User: What is the target?

Model: It is a bacterial protein with a cro/C1-type helix-turn-helix domain, and the sequence may cover only part of it.

User: The target sequence is: MKTTFGEYIRLLRNKNELTLTQLAAKLDLDSANLSKIENGKRDFDEKRLPKLAKIFKLNLTELRNEYVTDQIGKHIYETNCTKQLLQVAEEKAEYRRKLNKTLQA

The starting nanobody is: QVKLEESGGGLVQAGRSLRLSCAASEHFASILLIGWFRQAPGKERESVAVIDFSRDSTSYADSVKGRFTISRDNAKKTLYLQMNSLKPEDTAVYYCAATPFPNSEFSSWGQGTQVTVSS

The predicted pose of the binder on its target:
């Protein structure tokens, strides 16, 4: 099953029988802002992930993985990133890991 | 994290039926995928039947279509697998599994129940 992070929030909200207003209040958002987030028109604020996890009793590490993979997928889509460019990006990520090891030593 | 416990396994003659149950510790409200998996000796674990709550759909492995039926009772927090016309190749440990995440592997697993189908 493939969904955006906003669609995932809407699925959780509907399955738990919460209205937009109710979930927005729990997240300290207005309902219009939450509606835009659910529809993919606005990014969910990463700083609110712990609150979202608490509301739905989700493991925060796994929830953060869902969020991060959606953000990466969105960026790949928006830039038309090719498989070849993704391979270069992974090589650059490995280089940054090597740099971090050198700086720690 | 939901806890899952399977029951209803055992020894059964080919051609007969068996019903497995999976008791969940919590209501299904946060679960997006829940289903049955099996692992025969020396084989990889395989999907048998899965309910996708987000799409209100059910999927079955080709090898069990028409013979097995997945169902649930939300009030009892219980998932069922009705297994009809059992064959020796259905012999396996059957697992119940669930996840609240749409794009992740199943994160909650039961301990498994043995099903053995004799000729």
């Amino acid at each position: 099953m493939k969904t955006t992070f906003g669609e995932y929030i809407r699925l959780l909200r509907n399955k738990n029988e919460l209205t937009l207003t109710q979930l927005a209040a729990k997240l300290d958002l207005d309902s219009a802002n939450l509606s835009k987030i659910e529809n993919g028109k606005r990014d969910f604020d990463e700083k609110r992930l712990p609150k979202l996890a608490k509301i739905f009793k989700l493991n925060l590490t796994e929830l953060r993985n869902e969020y991060v993979t959606d953000q990466i997928g969105k960026h790949i889509y928006e830039t038309n990133c090719t498989k070849q460019l993704l391979q270069v990006a992974e090589e650059k990520a490995e280089y940054r890991r090597k740099l971090n090891k050198t700086l720690q030593a | 994290q939901v806890k899952l416990e399977e029951s209803g396994g055992g020894l059964v003659q080919a051609g007969r039926s068996l019903r497995l149950s999976c008791a969940a510790s919590e209501h299904f409200a946060s679960i997006l995928l829940i289903g049955w998996f099996r692992q025969a000796p020396g084989k990889e674990r395989e999907s048998v039947a899965v309910i996708d709550f987000s799409r209100d759909s059910t999927s079955y492995a080709d090898s069990v279509k028409g013979r097995f039926t997945i169902s649930r009772d939300n009030a009892k927090k219980t998932l069922y697998l009705q297994m009809n016309s059992l064959k020796p190749e259905d012999t396996a440990v059957y697992y119940c599994a669930a996840t609240p995440f749409p794009n992740s592997e199943f994160s909650s697993w039961g301990q498994g129940t043995q099903v053995t189908v004799s000729s």

Which site are we looking at?

Model: A surface formed by helical stretches around target Tyr8 to Asn16 and Ile55 to Thr69, with adjoining loops. Numbering runs sequentially along each chain, without an antibody scheme. Nothing here is measured: all structures and effects on binding are a model's predictions.

User: The starting design is our incumbent. Does Phe101→Lys in CDR3 sacrifice binding strength?

Model: Yes, predicted strength drops. An aromatic ring gives way to a flexible, charged chain, but neither version has a reliable pose, so no contact explains the loss.

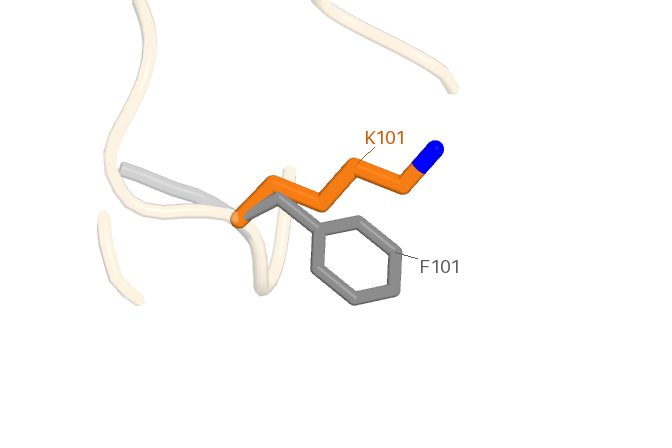
Phe101→Lys, with the old binder overlaid on the new pose, the old side chain gray and the new orange; target residues, blue in close-ups, are too distant to be drawn. The close-ups each come from a single predicted structure, whose polar contacts are dashed; the text counts only contacts that most of the models share.

User: Any binding benefit from Asn103→Leu, also in CDR3?

Model: None, it is a predicted liability. Leucine removes the amide's ability to hydrogen bond, though with both poses uncertain, no lost partner can be named.

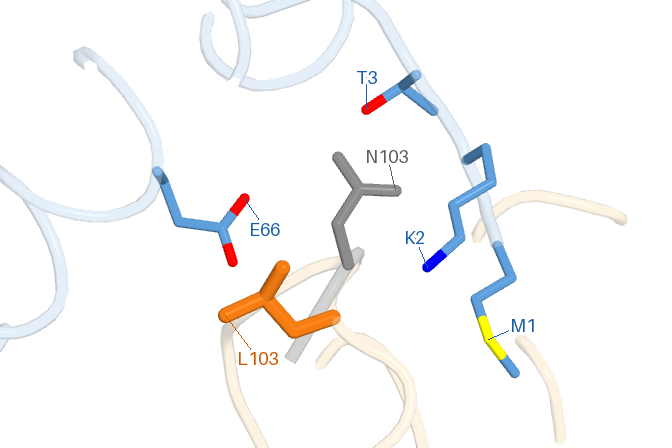
Asn103→Leu with target Met1, Lys2, Thr3 and Glu66.

User: Does Arg55→His in CDR2 improve complementarity with the target?

Model: No, predicted binding is about the same. The shorter, mostly neutral side chain leaves the nanobody's placement unresolved, and the incumbent stays.

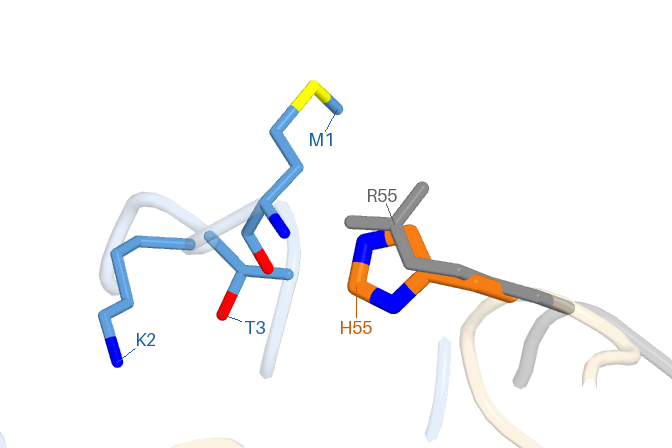
Arg55→His with target Met1, Lys2 and Thr3.

User: How would binding shift with Phe53→Trp + Phe101→Lys?

Model: It would likely weaken. Enlarging the CDR2 ring does not rescue the lysine variant, and there is still no dependable pose. The tryptophan's own effect is not isolated.

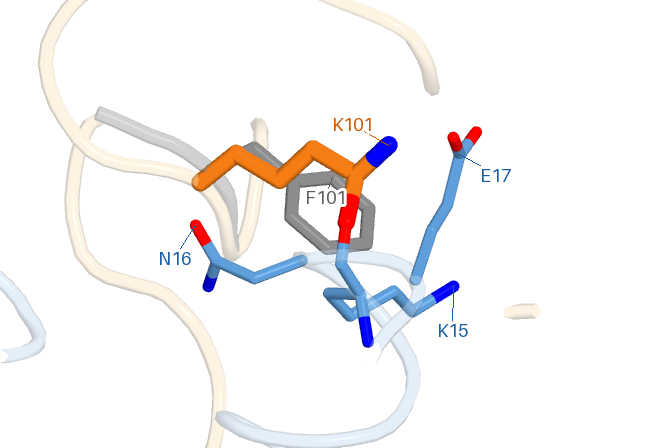
Phe101→Lys from this pair, with the old binder overlaid on the new pose, near target Lys15, Asn16 and Glu17.

User: What does Leu32→Ile in CDR1 do to affinity?

Model: It raises predicted affinity, and this becomes the incumbent. A credible pose now appears, with Ile32 against Tyr8 and Leu11 on a target helix. Isoleucine is just as hydrophobic but branches nearer the backbone, which may fit this patch better or steady the loop.

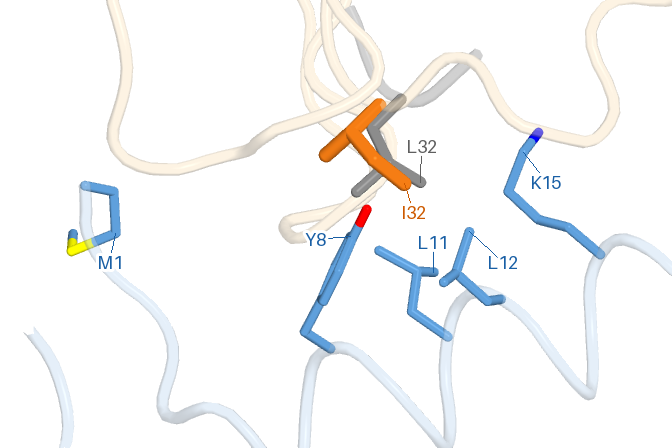
Leu32→Ile with target Tyr8, Leu11, Leu12 and Lys15.

User: Does Phe28→Trp in CDR1 sacrifice binding strength?

Model: No, predicted strength improves, and the mutation is kept. Phe28 makes a backbone hydrogen bond to target Lys15, whereas Trp28 only grazes that residue, so the contacts do not account for the gain.

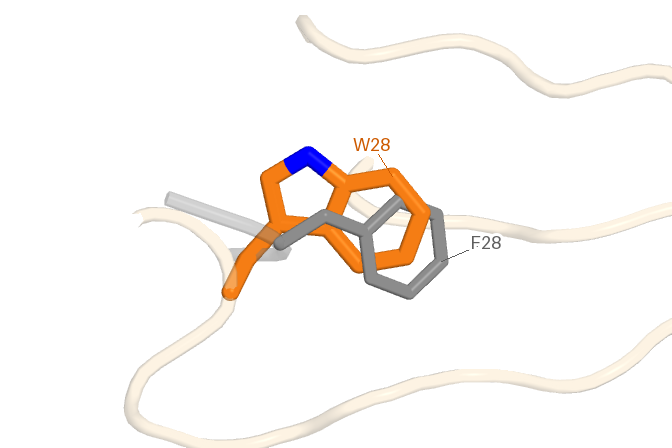
Phe28→Trp, with no target residue near enough to be drawn.

User: Any binding benefit from Ile32→Arg?

Model: None, it is a large predicted liability. Ile32 rests on target Tyr8 and Leu11, and with arginine the pose becomes unreliable. A long, charged chain probably suits this hydrophobic patch poorly, particularly with target Lys15 nearby.

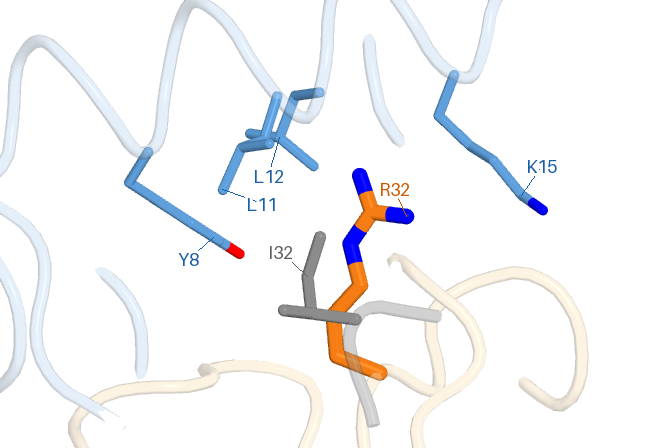
Ile32→Arg with target Tyr8, Leu11, Leu12 and Lys15.

User: Does Phe101→His improve complementarity?

Model: No, predicted binding worsens sharply. In the incumbent, Phe101 nestles among target Tyr8, Leu58, Glu62, Leu63 and Glu66, and histidine leaves no trustworthy pose. Its ring is smaller and more polar, suggesting that this spot needs hydrophobic bulk despite the flanking acids.

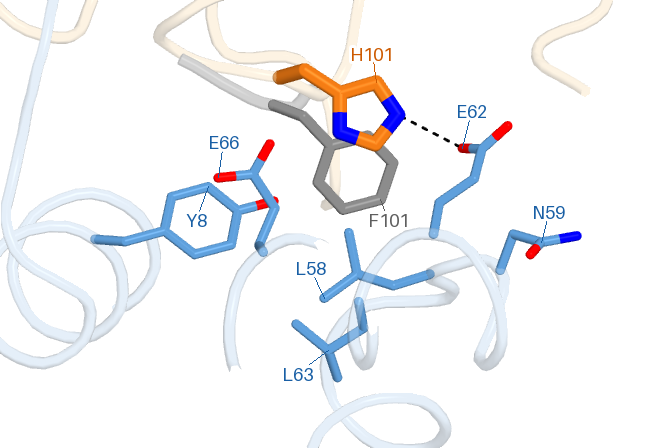
Phe101→His with target Tyr8, Leu58, Glu62, Leu63 and Glu66.

User: How would binding shift with Ser104→Arg in CDR3?

Model: It would likely weaken. Ser104 hydrogen bonds to target Glu66. Arginine lies against that glutamate and forms a salt bridge, while binder Pro102 gains contact with target Met1. These apparent gains do not explain the decline, though the cost of immobilizing and desolvating arginine might.

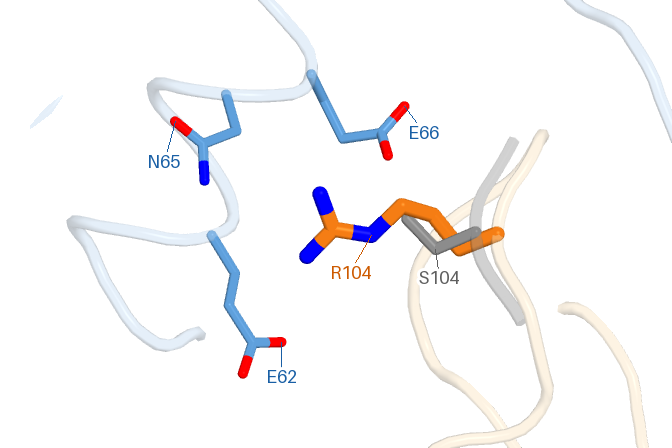
Ser104→Arg with target Glu62, Asn65 and Glu66.

User: What does Asn103→Thr do to affinity?

Model: Nothing meaningful; predicted affinity holds steady, so asparagine stays. Asn103 touches target Lys2 and hydrogen bonds to Glu66. Threonine gives up Lys2 but keeps a bond to Glu66, adding packing and a backbone hydrogen bond there. Given the earlier leucine result, a small polar side chain seems to suit this position.

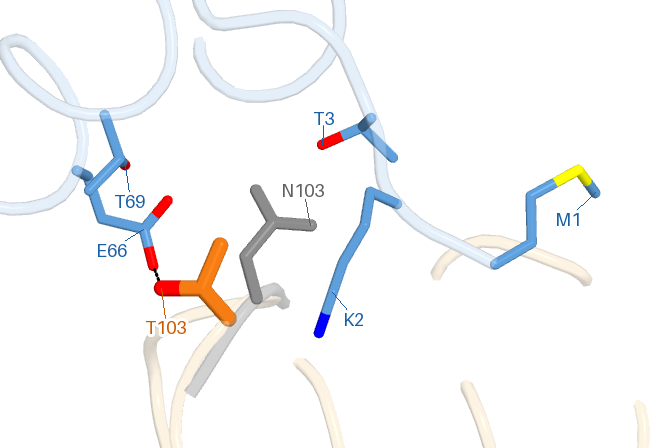
Asn103→Thr with target Lys2, Thr3, Glu66 and Thr69.

User: Does His27→Glu + Ala29→Met in CDR1 sacrifice binding strength?

Model: No, predicted strength improves, and both join the incumbent. Ala29 touches only target Asn16. Methionine keeps that contact, adds a backbone hydrogen bond to it, and reaches target Phe56 and Lys57. Glu27 merely brushes Lys57, which His27 leans on.

Elsewhere in the binder, Glu26 now meets target Lys57, Ser30 packs against Phe56, and Trp28 makes a backbone hydrogen bond to Lys15. The loop appears better seated, but neither mutation can take the credit alone.

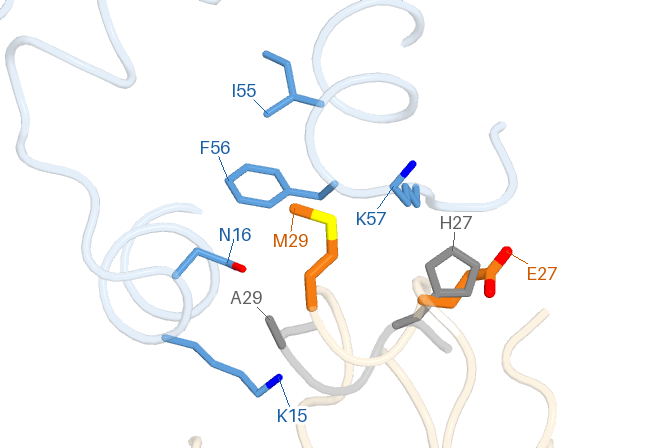
His27→Glu + Ala29→Met with target Lys15, Asn16, Phe56 and Lys57.

User: Any binding benefit from Phe53→Ile + Phe101→Pro?

Model: None, the predicted loss is large. Phe53 lies against target Lys15, Phe101 occupies its niche by Tyr8, Leu58 and Leu63, and without them no convincing pose remains. Proline cannot fill a phenyl ring's space, although the damage may come from either mutation or both.

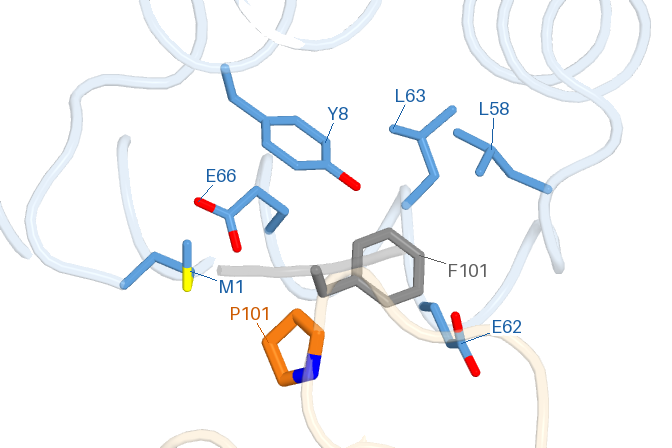
Phe101→Pro from this pair, with target Tyr8, Leu58, Glu62, Leu63 and Glu66.

User: Does Pro100→Phe + Glu105→Pro in CDR3 improve complementarity?

Model: Yes, predicted binding improves, and the pair is carried forward. Position 100 retains its backbone hydrogen bond to target Tyr8 but loses contact with Leu58. Position 105 has no stable target contact before or after. The gains lie between them: binder Pro102 and Asn103 pack against target Glu66, and Asn103 adds a backbone hydrogen bond to it. Relocating a proline may reshape the loop favorably, but the two effects cannot be separated.

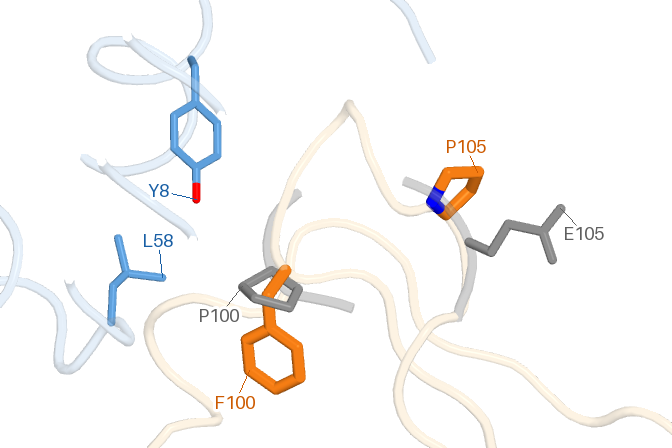
Pro100→Phe + Glu105→Pro with target Tyr8 and Leu58.

User: How would binding shift with Ser30→Ile + Phe101→Arg?

Model: It would likely weaken a great deal. Ser30 hydrogen bonds to the backbone of target Phe56 and sits against Phe56 and Leu58. Isoleucine lacks its hydroxyl, while arginine puts a charge in Phe101's largely hydrophobic niche. The pose becomes uncertain, and either change could be responsible.

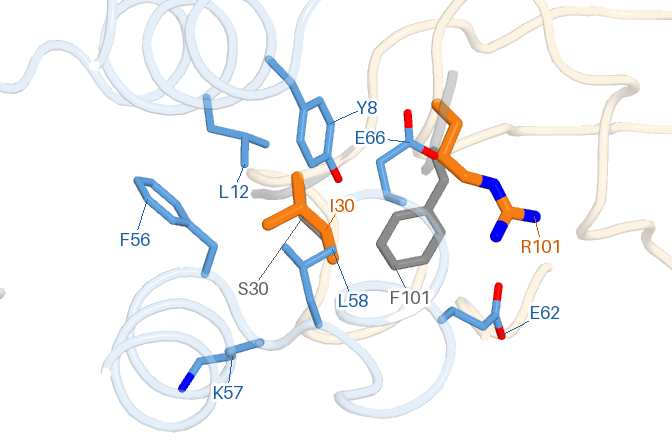
Ser30→Ile + Phe101→Arg, overlaid on the earlier design's pose, with target Tyr8, Phe56, Leu58, Glu62 and Glu66.

User: What does Pro102→Glu in CDR3 do to affinity?

Model: It lowers predicted affinity. Pro102 fits against target Thr3, Tyr8 and Glu66. Glutamate hydrogen bonds to Thr3 and makes a backbone hydrogen bond with Glu66, but brings its negative charge close to that same acid. Binder Ile32 gains contact with target Leu11, while binder Ile31 loses its backbone hydrogen bond to Lys15. Repulsion and the loss of proline's snug, rigid ring plausibly outweigh the new bonds.

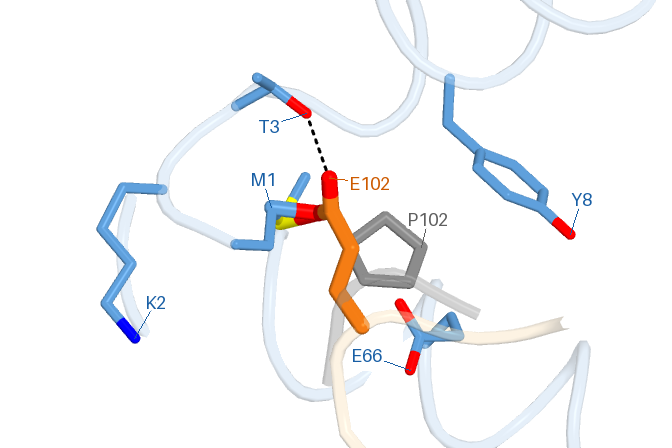
Pro102→Glu with target Thr3, Tyr8 and Glu66.

User: Does Pro102→Tyr + Asn103→Ser sacrifice binding strength?

Model: Yes, predicted strength falls steeply. The incumbent has Pro102 tucked against target Thr3, Tyr8 and Glu66, and Asn103 hydrogen bonded to Glu66 and Thr69. The variant cannot be placed reliably. Tyrosine may crowd the site and loosen the loop, and serine may fall short of asparagine's partners, but neither is tested alone.

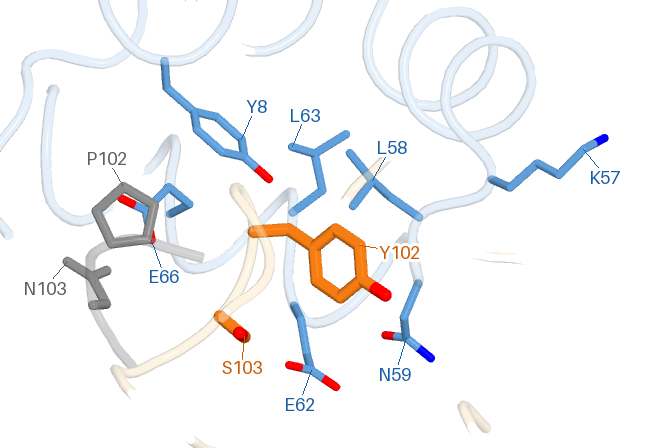
Pro102→Tyr + Asn103→Ser, overlaid on the earlier design's pose, with target Tyr8, Leu58, Glu62 and Glu66.

User: Which design is best overall?

Model: The incumbent carrying His27→Glu + Phe28→Trp + Ala29→Met + Leu32→Ile + Pro100→Phe + Glu105→Pro. Its predicted binding is far better than the start's, and its interface is modelled with confidence.

Its sequence is: QVKLEESGGGLVQAGRSLRLSCAASEEWMSIILIGWFRQAPGKERESVAVIDFSRDSTSYADSVKGRFTISRDNAKKTLYLQMNSLKPEDTAVYYCAATFFPNSPFSSWGQGTQVTVSS

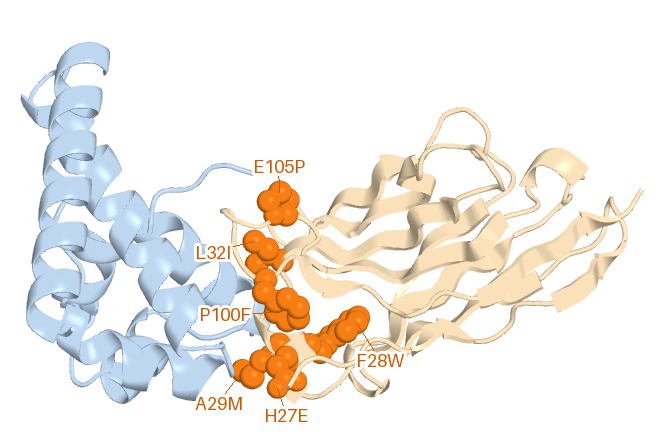
The final complex, with the target pale blue, the binder pale orange and side chains that differ from the start as orange spheres.

User: So what does this target want from a binder?

Model: The predictions favor hydrophobic packing around target Tyr8, bordered by hydrogen bonds. In CDR3, that means phenylalanine at 101, compact proline at 102, and a small polar residue at 103, asparagine or threonine, to engage target Glu66. Phe100 with Pro105 is favored as a pair, possibly for loop shape.

In CDR1, they favor isoleucine at 32, which ends up against target Met1 and Tyr8, and tryptophan at 28, for unclear reasons. Met29, introduced with Glu27, spans target Asn16, Phe56 and Lys57, and Ser30 bonds to the Phe56 backbone. Target Lys15 is held by the backbone of binder residues 28 and 31 and by Phe53 from CDR2.

They disfavor charge at binder position 32, polar or charged replacements at 101, an acid at 102 and leucine at 103. Even a salt bridge to target Glu66, from arginine at 104, is predicted to do less well than the small serine already there.